# Nanobody design review: a Catenulispora Mrr domain protein

The target was the restriction endonuclease type IV Mrr domain-containing protein from Catenulispora, possibly a single domain of it.

Target sequence: MSDALMWSPNNGSGSEATVVEVFSKWLAEQGWELTRLPAHGDYPDIDARHPDGRRLVVEAKGFTRDSSTDLDAGYGQLLRRMKGEPATTYALVVAGTVVRFAQRVPSEVRSALGISLYTVDFTGKVALVDGSPL

Starting nanobody, numbered sequentially along the chain: EVQLVESGGGLVQAGESLRLSCAASGSIAGFEFLGWYRQPPGKQREGVAAIYGDGNIQYAESVKGRFAISKANAKNTVYLQMNSLRPEDTAVYYCKVILDFDEYWGQGTQVTVSS

Backbone model:
Amino acid sequence: MSDALMWSPNNGSGSEATVVEVFSKWLAEQGWELTRLPAHGDYPDIDARHPDGRRLVVEAKGFTRDSSTDLDAGYGQLLRRMKGEPATTYALVVAGTVVRFAQRVPSEVRSALGISLYTVDFTGKVALVDGSPL
Amino acid sequence: EVQLVESGGGLVQAGESLRLSCAASGSIAGFEFLGWYRQPPGKQREGVAAIYGDGNIQYAESVKGRFAISKANAKNTVYLQMNSLRPEDTAVYYCKVILDFDEYWGQGTQVTVSS
């Protein structure tokens, strides 16, 4: 039996795919246009552009048994994408159940790197933890 | 391995209160997540209230100010106090706990609120 009927799309223990889906919808509601990304290669989870000229590059992490390692890898993935492009901002969006792993990197370090931290909570609501609002 | 048993559901009139309990068969002290979900008739399961491992408490907008989640570690029990109940709160209520990265669900308890 599929767990879909017992399973909210909310991210209380949400997968990365659920985090991406929720955050993408939230971005679209804010006027961001999502870039279609290839299935293969070294691409961010979300690459979005706003009509005002801004670009947003996002790595998303959901809940897994390996969440501690996955969150550290998420920072590495963002760092590798920071190529000095103008008007580009960076975000890490995570399920609420794993935000503590993202916070092992101090907020001062995220600020110095220009990384905003977002959560998708157990009801599917997006919240800024720290950094620059969109 | 942890088993969760919900209790406290029933039939009540609009405006009344109920308290749901979720008794765990083992310690919940190291939890990553304690939460209540509900499934209204004919609808998908939705989140109601949660306590995260860092102590942060969150509620669905529809229940803020009316519902309160709490826990008693000594009793390995999670509670949901539901005040000012409305017919739209009618649902099967489920307890969820995440411990040591394993997800556990209760069997559910029916709450029915008549107008």

All structures and outcomes described here were computed, and none was measured in an experiment.

## 1. Tyrosine 52 to threonine

Binder Tyr52, in CDR2, lay against target Gly96 and Thr97 and hydrogen-bonded to the backbone of target Phe122. Threonine made a poorer predicted binder, so the starting design remained the current lead. The candidate could not be placed reliably, perhaps because threonine was too short to make tyrosine's contacts.

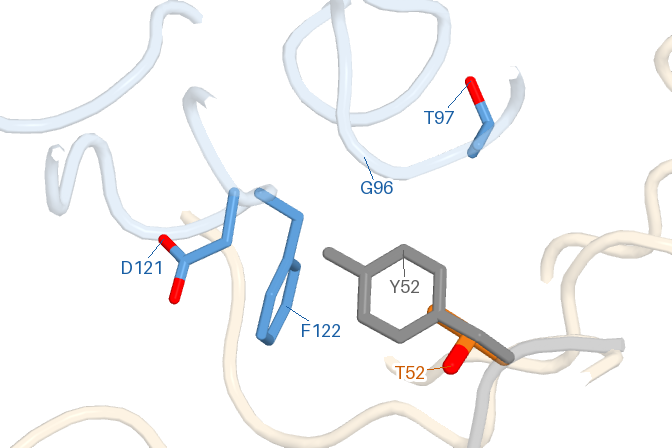
Tyrosine 52 to threonine, with the old side chain gray, the new one orange, and target Gly96, Thr97, Asp121 and Phe122 blue. These views use one predicted model apiece and draw its polar contacts as dashes; some don't hold up in repeat predictions, and the text doesn't count them.

## 2. Alanine 50 to serine

In CDR2, binder Ala50 touched the ring of target Phe122. With serine, the modelled interaction became much weaker, and the swap was dropped. No dependable binding arrangement emerged, but a hydroxyl probably suited this nonpolar contact badly.

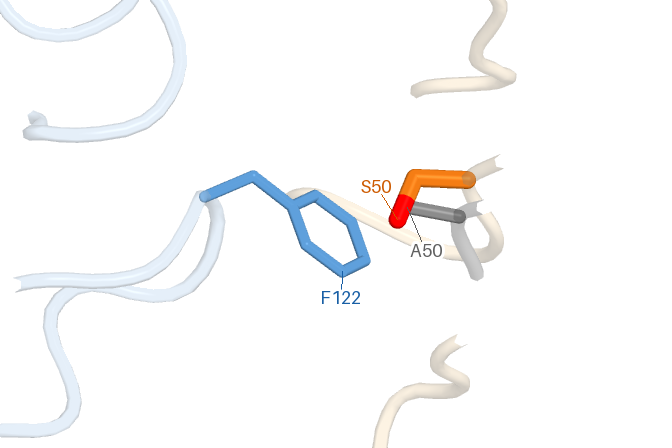
Alanine 50 to serine, beside target Phe122.

## 3. Alanine 50 to methionine and glutamine 58 to valine

Binder Ala50 and Gln58 both met target Phe122, and Gln58 also touched target Asp121. This candidate was a far better predicted binder and became the current lead.

Both positions kept their partners, but the nanobody shifted. The backbone of binder Gly30 and Phe31 formed hydrogen bonds to target Arg100, and binder Tyr52 reached target Asp121, while binder Phe33 and Tyr37 left target Phe122. The hydrophobic pair may have fitted that ring better, though neither swap could be credited alone.

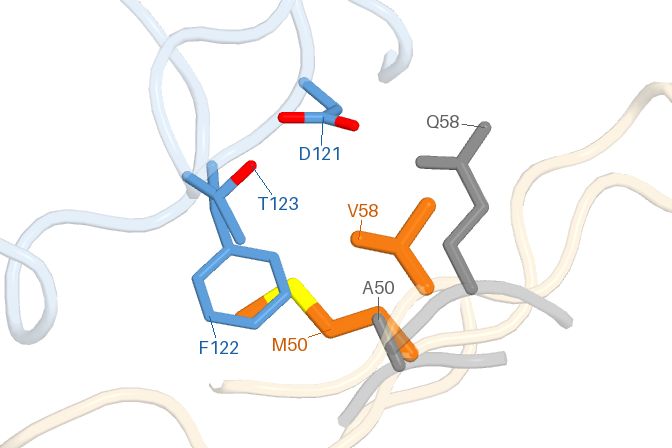
Alanine 50 to methionine and glutamine 58 to valine, with target Asp121, Phe122 and Thr123.

## 4. Phenylalanine 101 to isoleucine

In the current lead, binder Phe101 of CDR3 rested against target Ser67 and the target's own Phe101. The modelled interaction grew stronger with isoleucine, which was carried forward. Ile101 lay against target Arg65 instead, and binder Glu32 gained packing against target Arg100. The smaller, branched side chain may have sat more easily along the arginine's hydrocarbon stem.

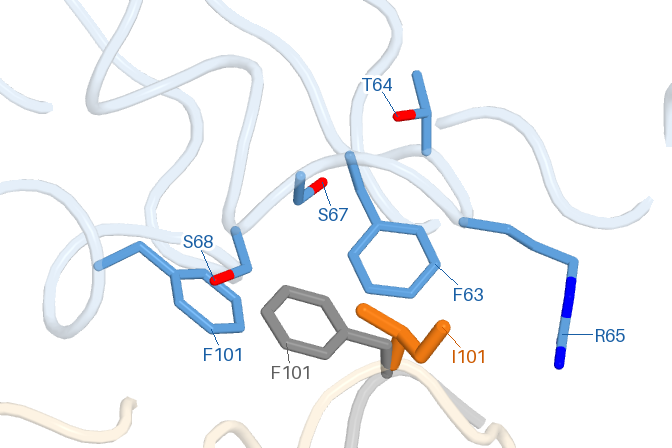
Phenylalanine 101 to isoleucine, near target Phe63, Arg65, Ser67 and Phe101.

## 5. Tyrosine 52 to aspartate

Binder Tyr52 now contacted target Gly96, Thr97 and Asp121, still bonding to the backbone of target Phe122. Aspartate gave a far poorer predicted binder and was not kept. Its placement was uncertain, but losing the ring and bringing negative charge near target Asp121 were plausible costs.

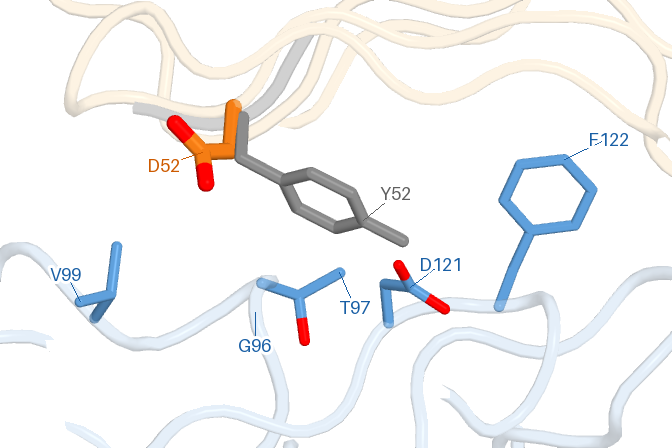
Tyrosine 52 to aspartate, overlaid on the earlier design's pose, with target Gly96, Thr97, Asp121 and Phe122.

## 6. Glycine 53 to histidine and tyrosine 59 to phenylalanine

In CDR2, binder Gly53 only grazed target Arg100, and binder Tyr59 scarcely reached target Phe122 and Thr123. Together the swaps weakened the modelled interaction greatly, and both were discarded.

His53 pressed against target Val99 and Arg100, while Phe59 stayed peripheral. Binder Tyr52 lost target Thr97, and binder Asp54 lost target Val99. Histidine's bulk may have displaced its loop neighbours, although it was never tried alone.

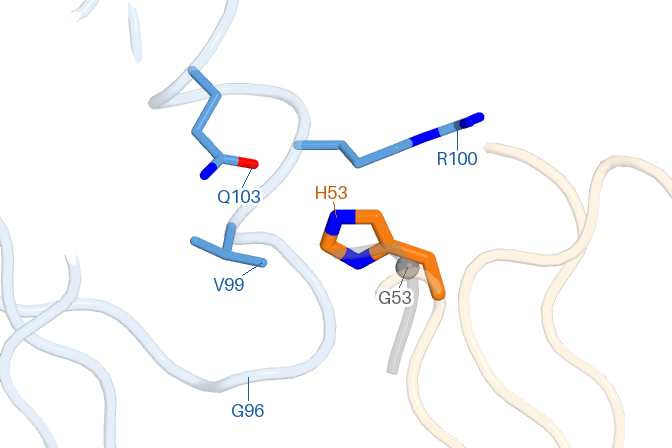
Glycine 53 to histidine, with target Gly96, Val99, Arg100 and Gln103.

## 7. Glutamate 103 to tyrosine

Binder Glu103, in CDR3, hydrogen-bonded to target Ser13 and leaned on target Phe63. The tyrosine candidate was a poorer predicted binder, leaving the current lead in place. Tyr103 kept the Phe63 contact but lost the hydrogen bond, for which an aromatic ring apparently could not compensate.

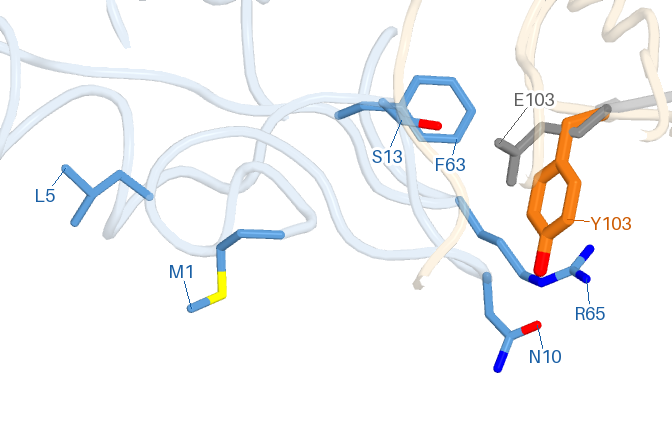
Glutamate 103 to tyrosine, near target Ser13, Phe63 and Arg65.

## 8. Valine 58 to arginine

Binder Val58 sat against target Asp121 and Phe122. Arginine left the modelled interaction much weaker, so valine stayed. Arg58 kept both partners and even added a salt bridge to Asp121, so the contacts did not explain the result. Confining a long, charged side chain beside the ring may have cost more than the bridge returned.

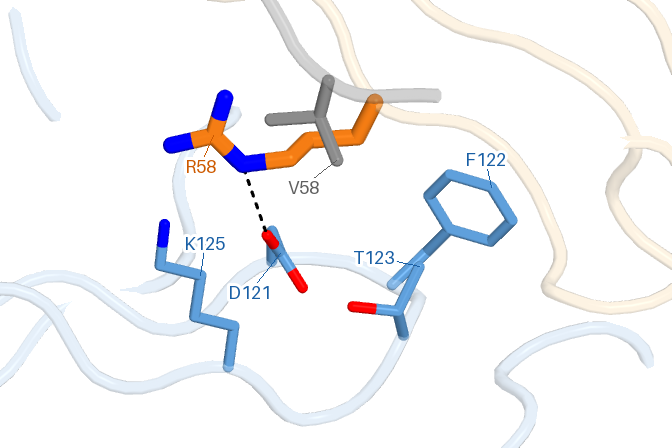
Valine 58 to arginine, with target Asp121, Phe122, Thr123 and Lys125.

## 9. Methionine 50 to alanine and glutamate 103 to glycine

Binder Met50 touched target Phe122, while binder Glu103 engaged target Ser13 and Phe63. Shortening both produced a far poorer predicted binder, which was set aside.

Ala50 still met Phe122, but Gly103 made no lasting contact. The nanobody shifted, returning its Phe33 and Tyr37 to target Phe122 and losing its backbone hydrogen bonds to target Arg100. This partial reversal of candidate 3 suggested that methionine helped set the orientation, but the two swaps' costs could not be separated.

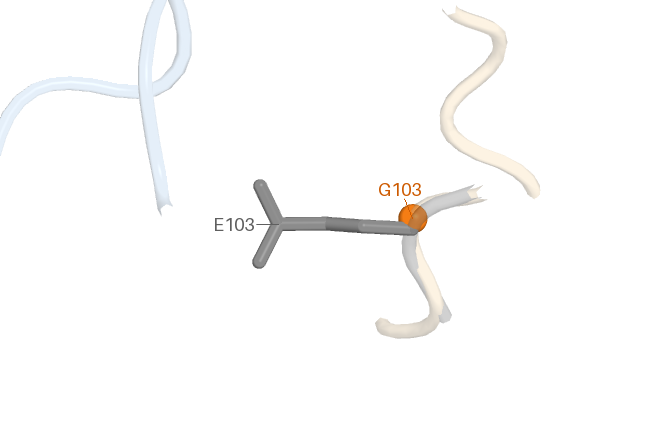
Glutamate 103 to glycine, with the old binder overlaid on the new pose and no target residue near enough to draw.

## 10. Lysine 96 to glycine

From CDR3, binder Lys96 hydrogen-bonded to target Ser13. The modelled interaction became far weaker with glycine, and lysine was retained. Gly96 had no stable partner, and binder Glu103 also lost its bond to Ser13, although binder Trp105 gained a contact with target Trp7. Lysine had probably helped organize the polar contacts around that serine.

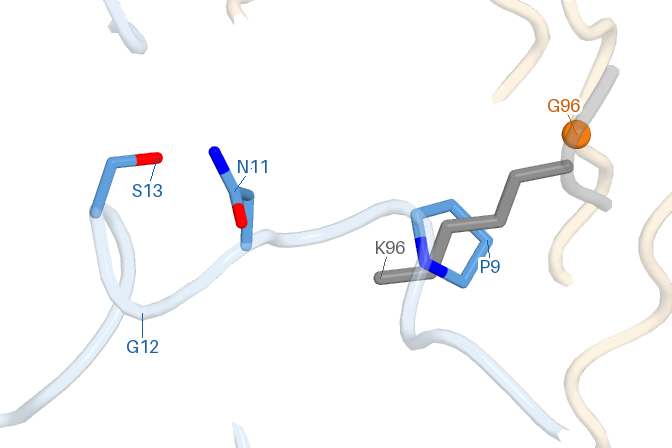
Lysine 96 to glycine, with target Pro9, Asn11, Gly12 and Ser13.

## 11. Aspartate 54 to asparagine and isoleucine 101 to phenylalanine

Binder Asp54, in CDR2, touched target Val99, and binder Ile101 touched target Arg65. The result was a poorer predicted binder, and neither swap was kept.

Asn54 held the Val99 contact. The restored phenylalanine met target Ser68 and Phe101 in place of Arg65, and binder Glu32 lost its packing against target Arg100. This agreed with the preference for isoleucine in candidate 4, though asparagine may have contributed.

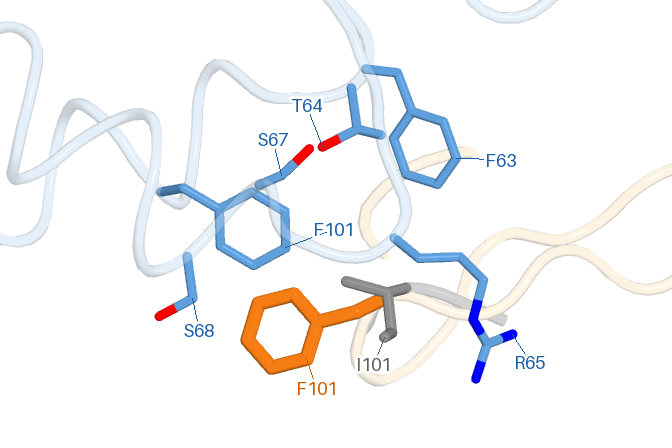
Isoleucine 101 to phenylalanine, near target Phe63, Arg65, Ser68 and Phe101.

## 12. Isoleucine 98 to histidine

Binder Ile98, in CDR3, spanned target Phe63 and Thr97. Histidine sharply weakened the modelled interaction, and the current lead stood. No trustworthy pose was obtained, but a flat, polar ring was probably a poor substitute for an aliphatic side chain beside Phe63.

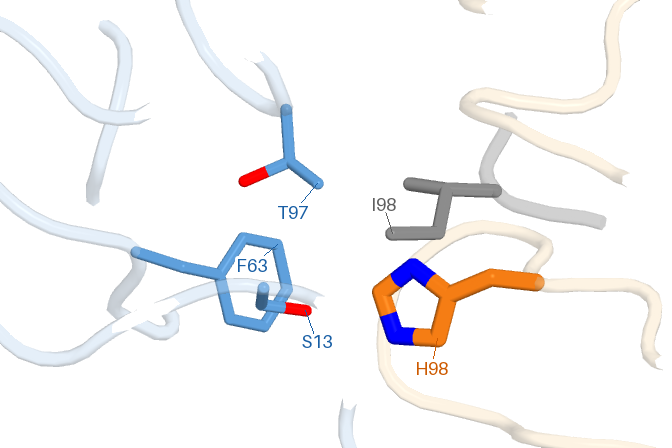
Isoleucine 98 to histidine, with target Ser13, Phe63 and Thr97.

## 13. Glutamate 32 to asparagine

Binder Glu32, in CDR1, lay against target Arg100 and Phe101 and formed a salt bridge with the arginine. Asparagine made a better predicted binder, which became the current lead.

Asn32 only brushed target Gly96, Thr97, Arg100 and Phe101, while binder Ile101 gained a contact with target Phe101. A shorter, neutral residue may have made room for that packing, or avoided the cost of partly burying a charge.

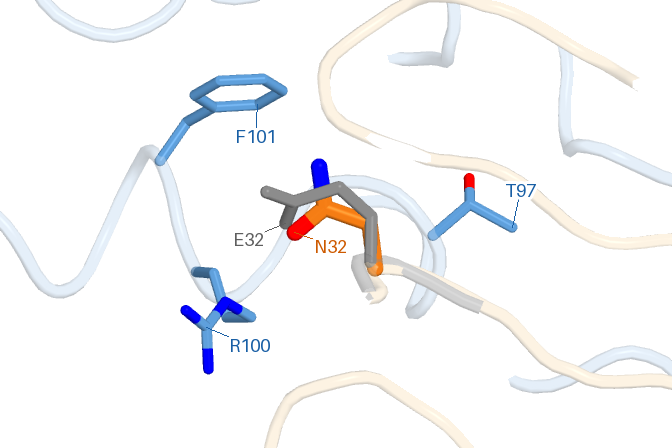
Glutamate 32 to asparagine, with target Thr97, Arg100 and Phe101.

## 14. Tyrosine 59 to serine

Binder Tyr59 made only glancing contact with target Phe122 and Thr123. The modelled interaction was essentially unchanged by serine, and the current lead kept tyrosine. Ser59 was similarly peripheral, suggesting that the ring added little to the interface.

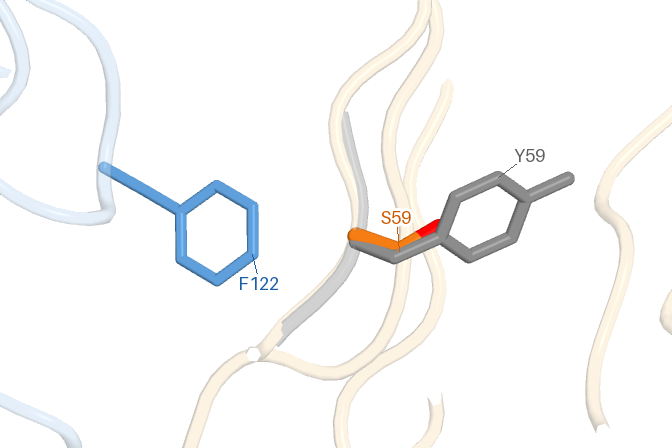
Tyrosine 59 to serine, near target Phe122.

## 15. Tyrosine 52 to glycine

Binder Tyr52 still lay across target Gly96, Thr97 and Asp121 and bonded to the backbone of target Phe122. Removing its side chain gave a far poorer predicted binder, which was not adopted. The candidate had no reliable placement, probably because glycine offered neither the ring's surface nor its hydroxyl.

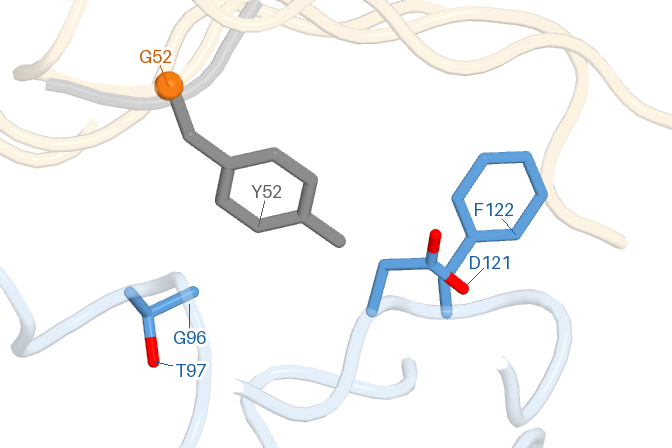
Tyrosine 52 to glycine, overlaid on the earlier design's pose, with target Gly96, Thr97, Asp121 and Phe122.

## What this target wants from a binder

Candidate 13 was the best overall, and a far better predicted binder than the start, with a confidently modelled interface. It carried glutamate 32 to asparagine, alanine 50 to methionine, glutamine 58 to valine and phenylalanine 101 to isoleucine.

Final sequence: EVQLVESGGGLVQAGESLRLSCAASGSIAGFNFLGWYRQPPGKQREGVAMIYGDGNIVYAESVKGRFAISKANAKNTVYLQMNSLRPEDTAVYYCKVILDIDEYWGQGTQVTVSS

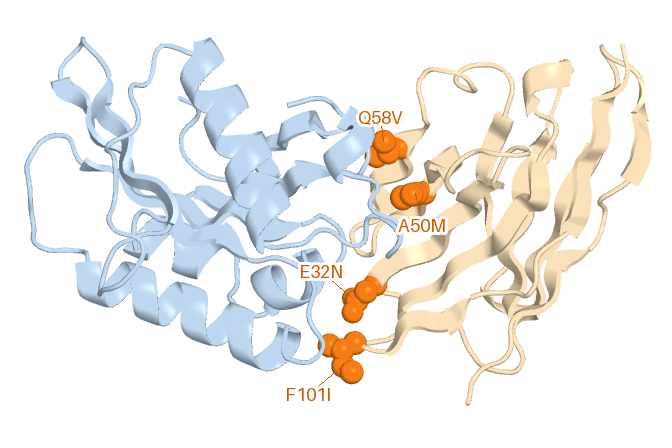
The final complex, with the target pale blue, the binder pale orange and side chains that differ from the start as orange spheres.

In CDR2, the predictions favored hydrophobic side chains around target Phe122, supplied jointly by binder Met50 and Val58. They also favored binder Tyr52 over every replacement tried, with its ring against target Gly96 and Thr97 and its hydrogen bond to the target backbone.

In CDR3, they favored aliphatic packing, with binder Ile98 on target Phe63 and Thr97, and binder Ile101 on target Arg65 and Phe101. Binder Lys96 and Glu103 provided the preferred hydrogen-bonding partners for target Ser13. Elsewhere on the binder, neutral asparagine was preferred to glutamate at 32, and position 59 tolerated serine.

The predictions argued against serine at binder position 50, arginine at 58, histidine at 98 and, less certainly, added bulk at 53. Salt bridges were a poor guide here: the modelled interaction weakened when one was gained at 58 and strengthened when one was lost at 32.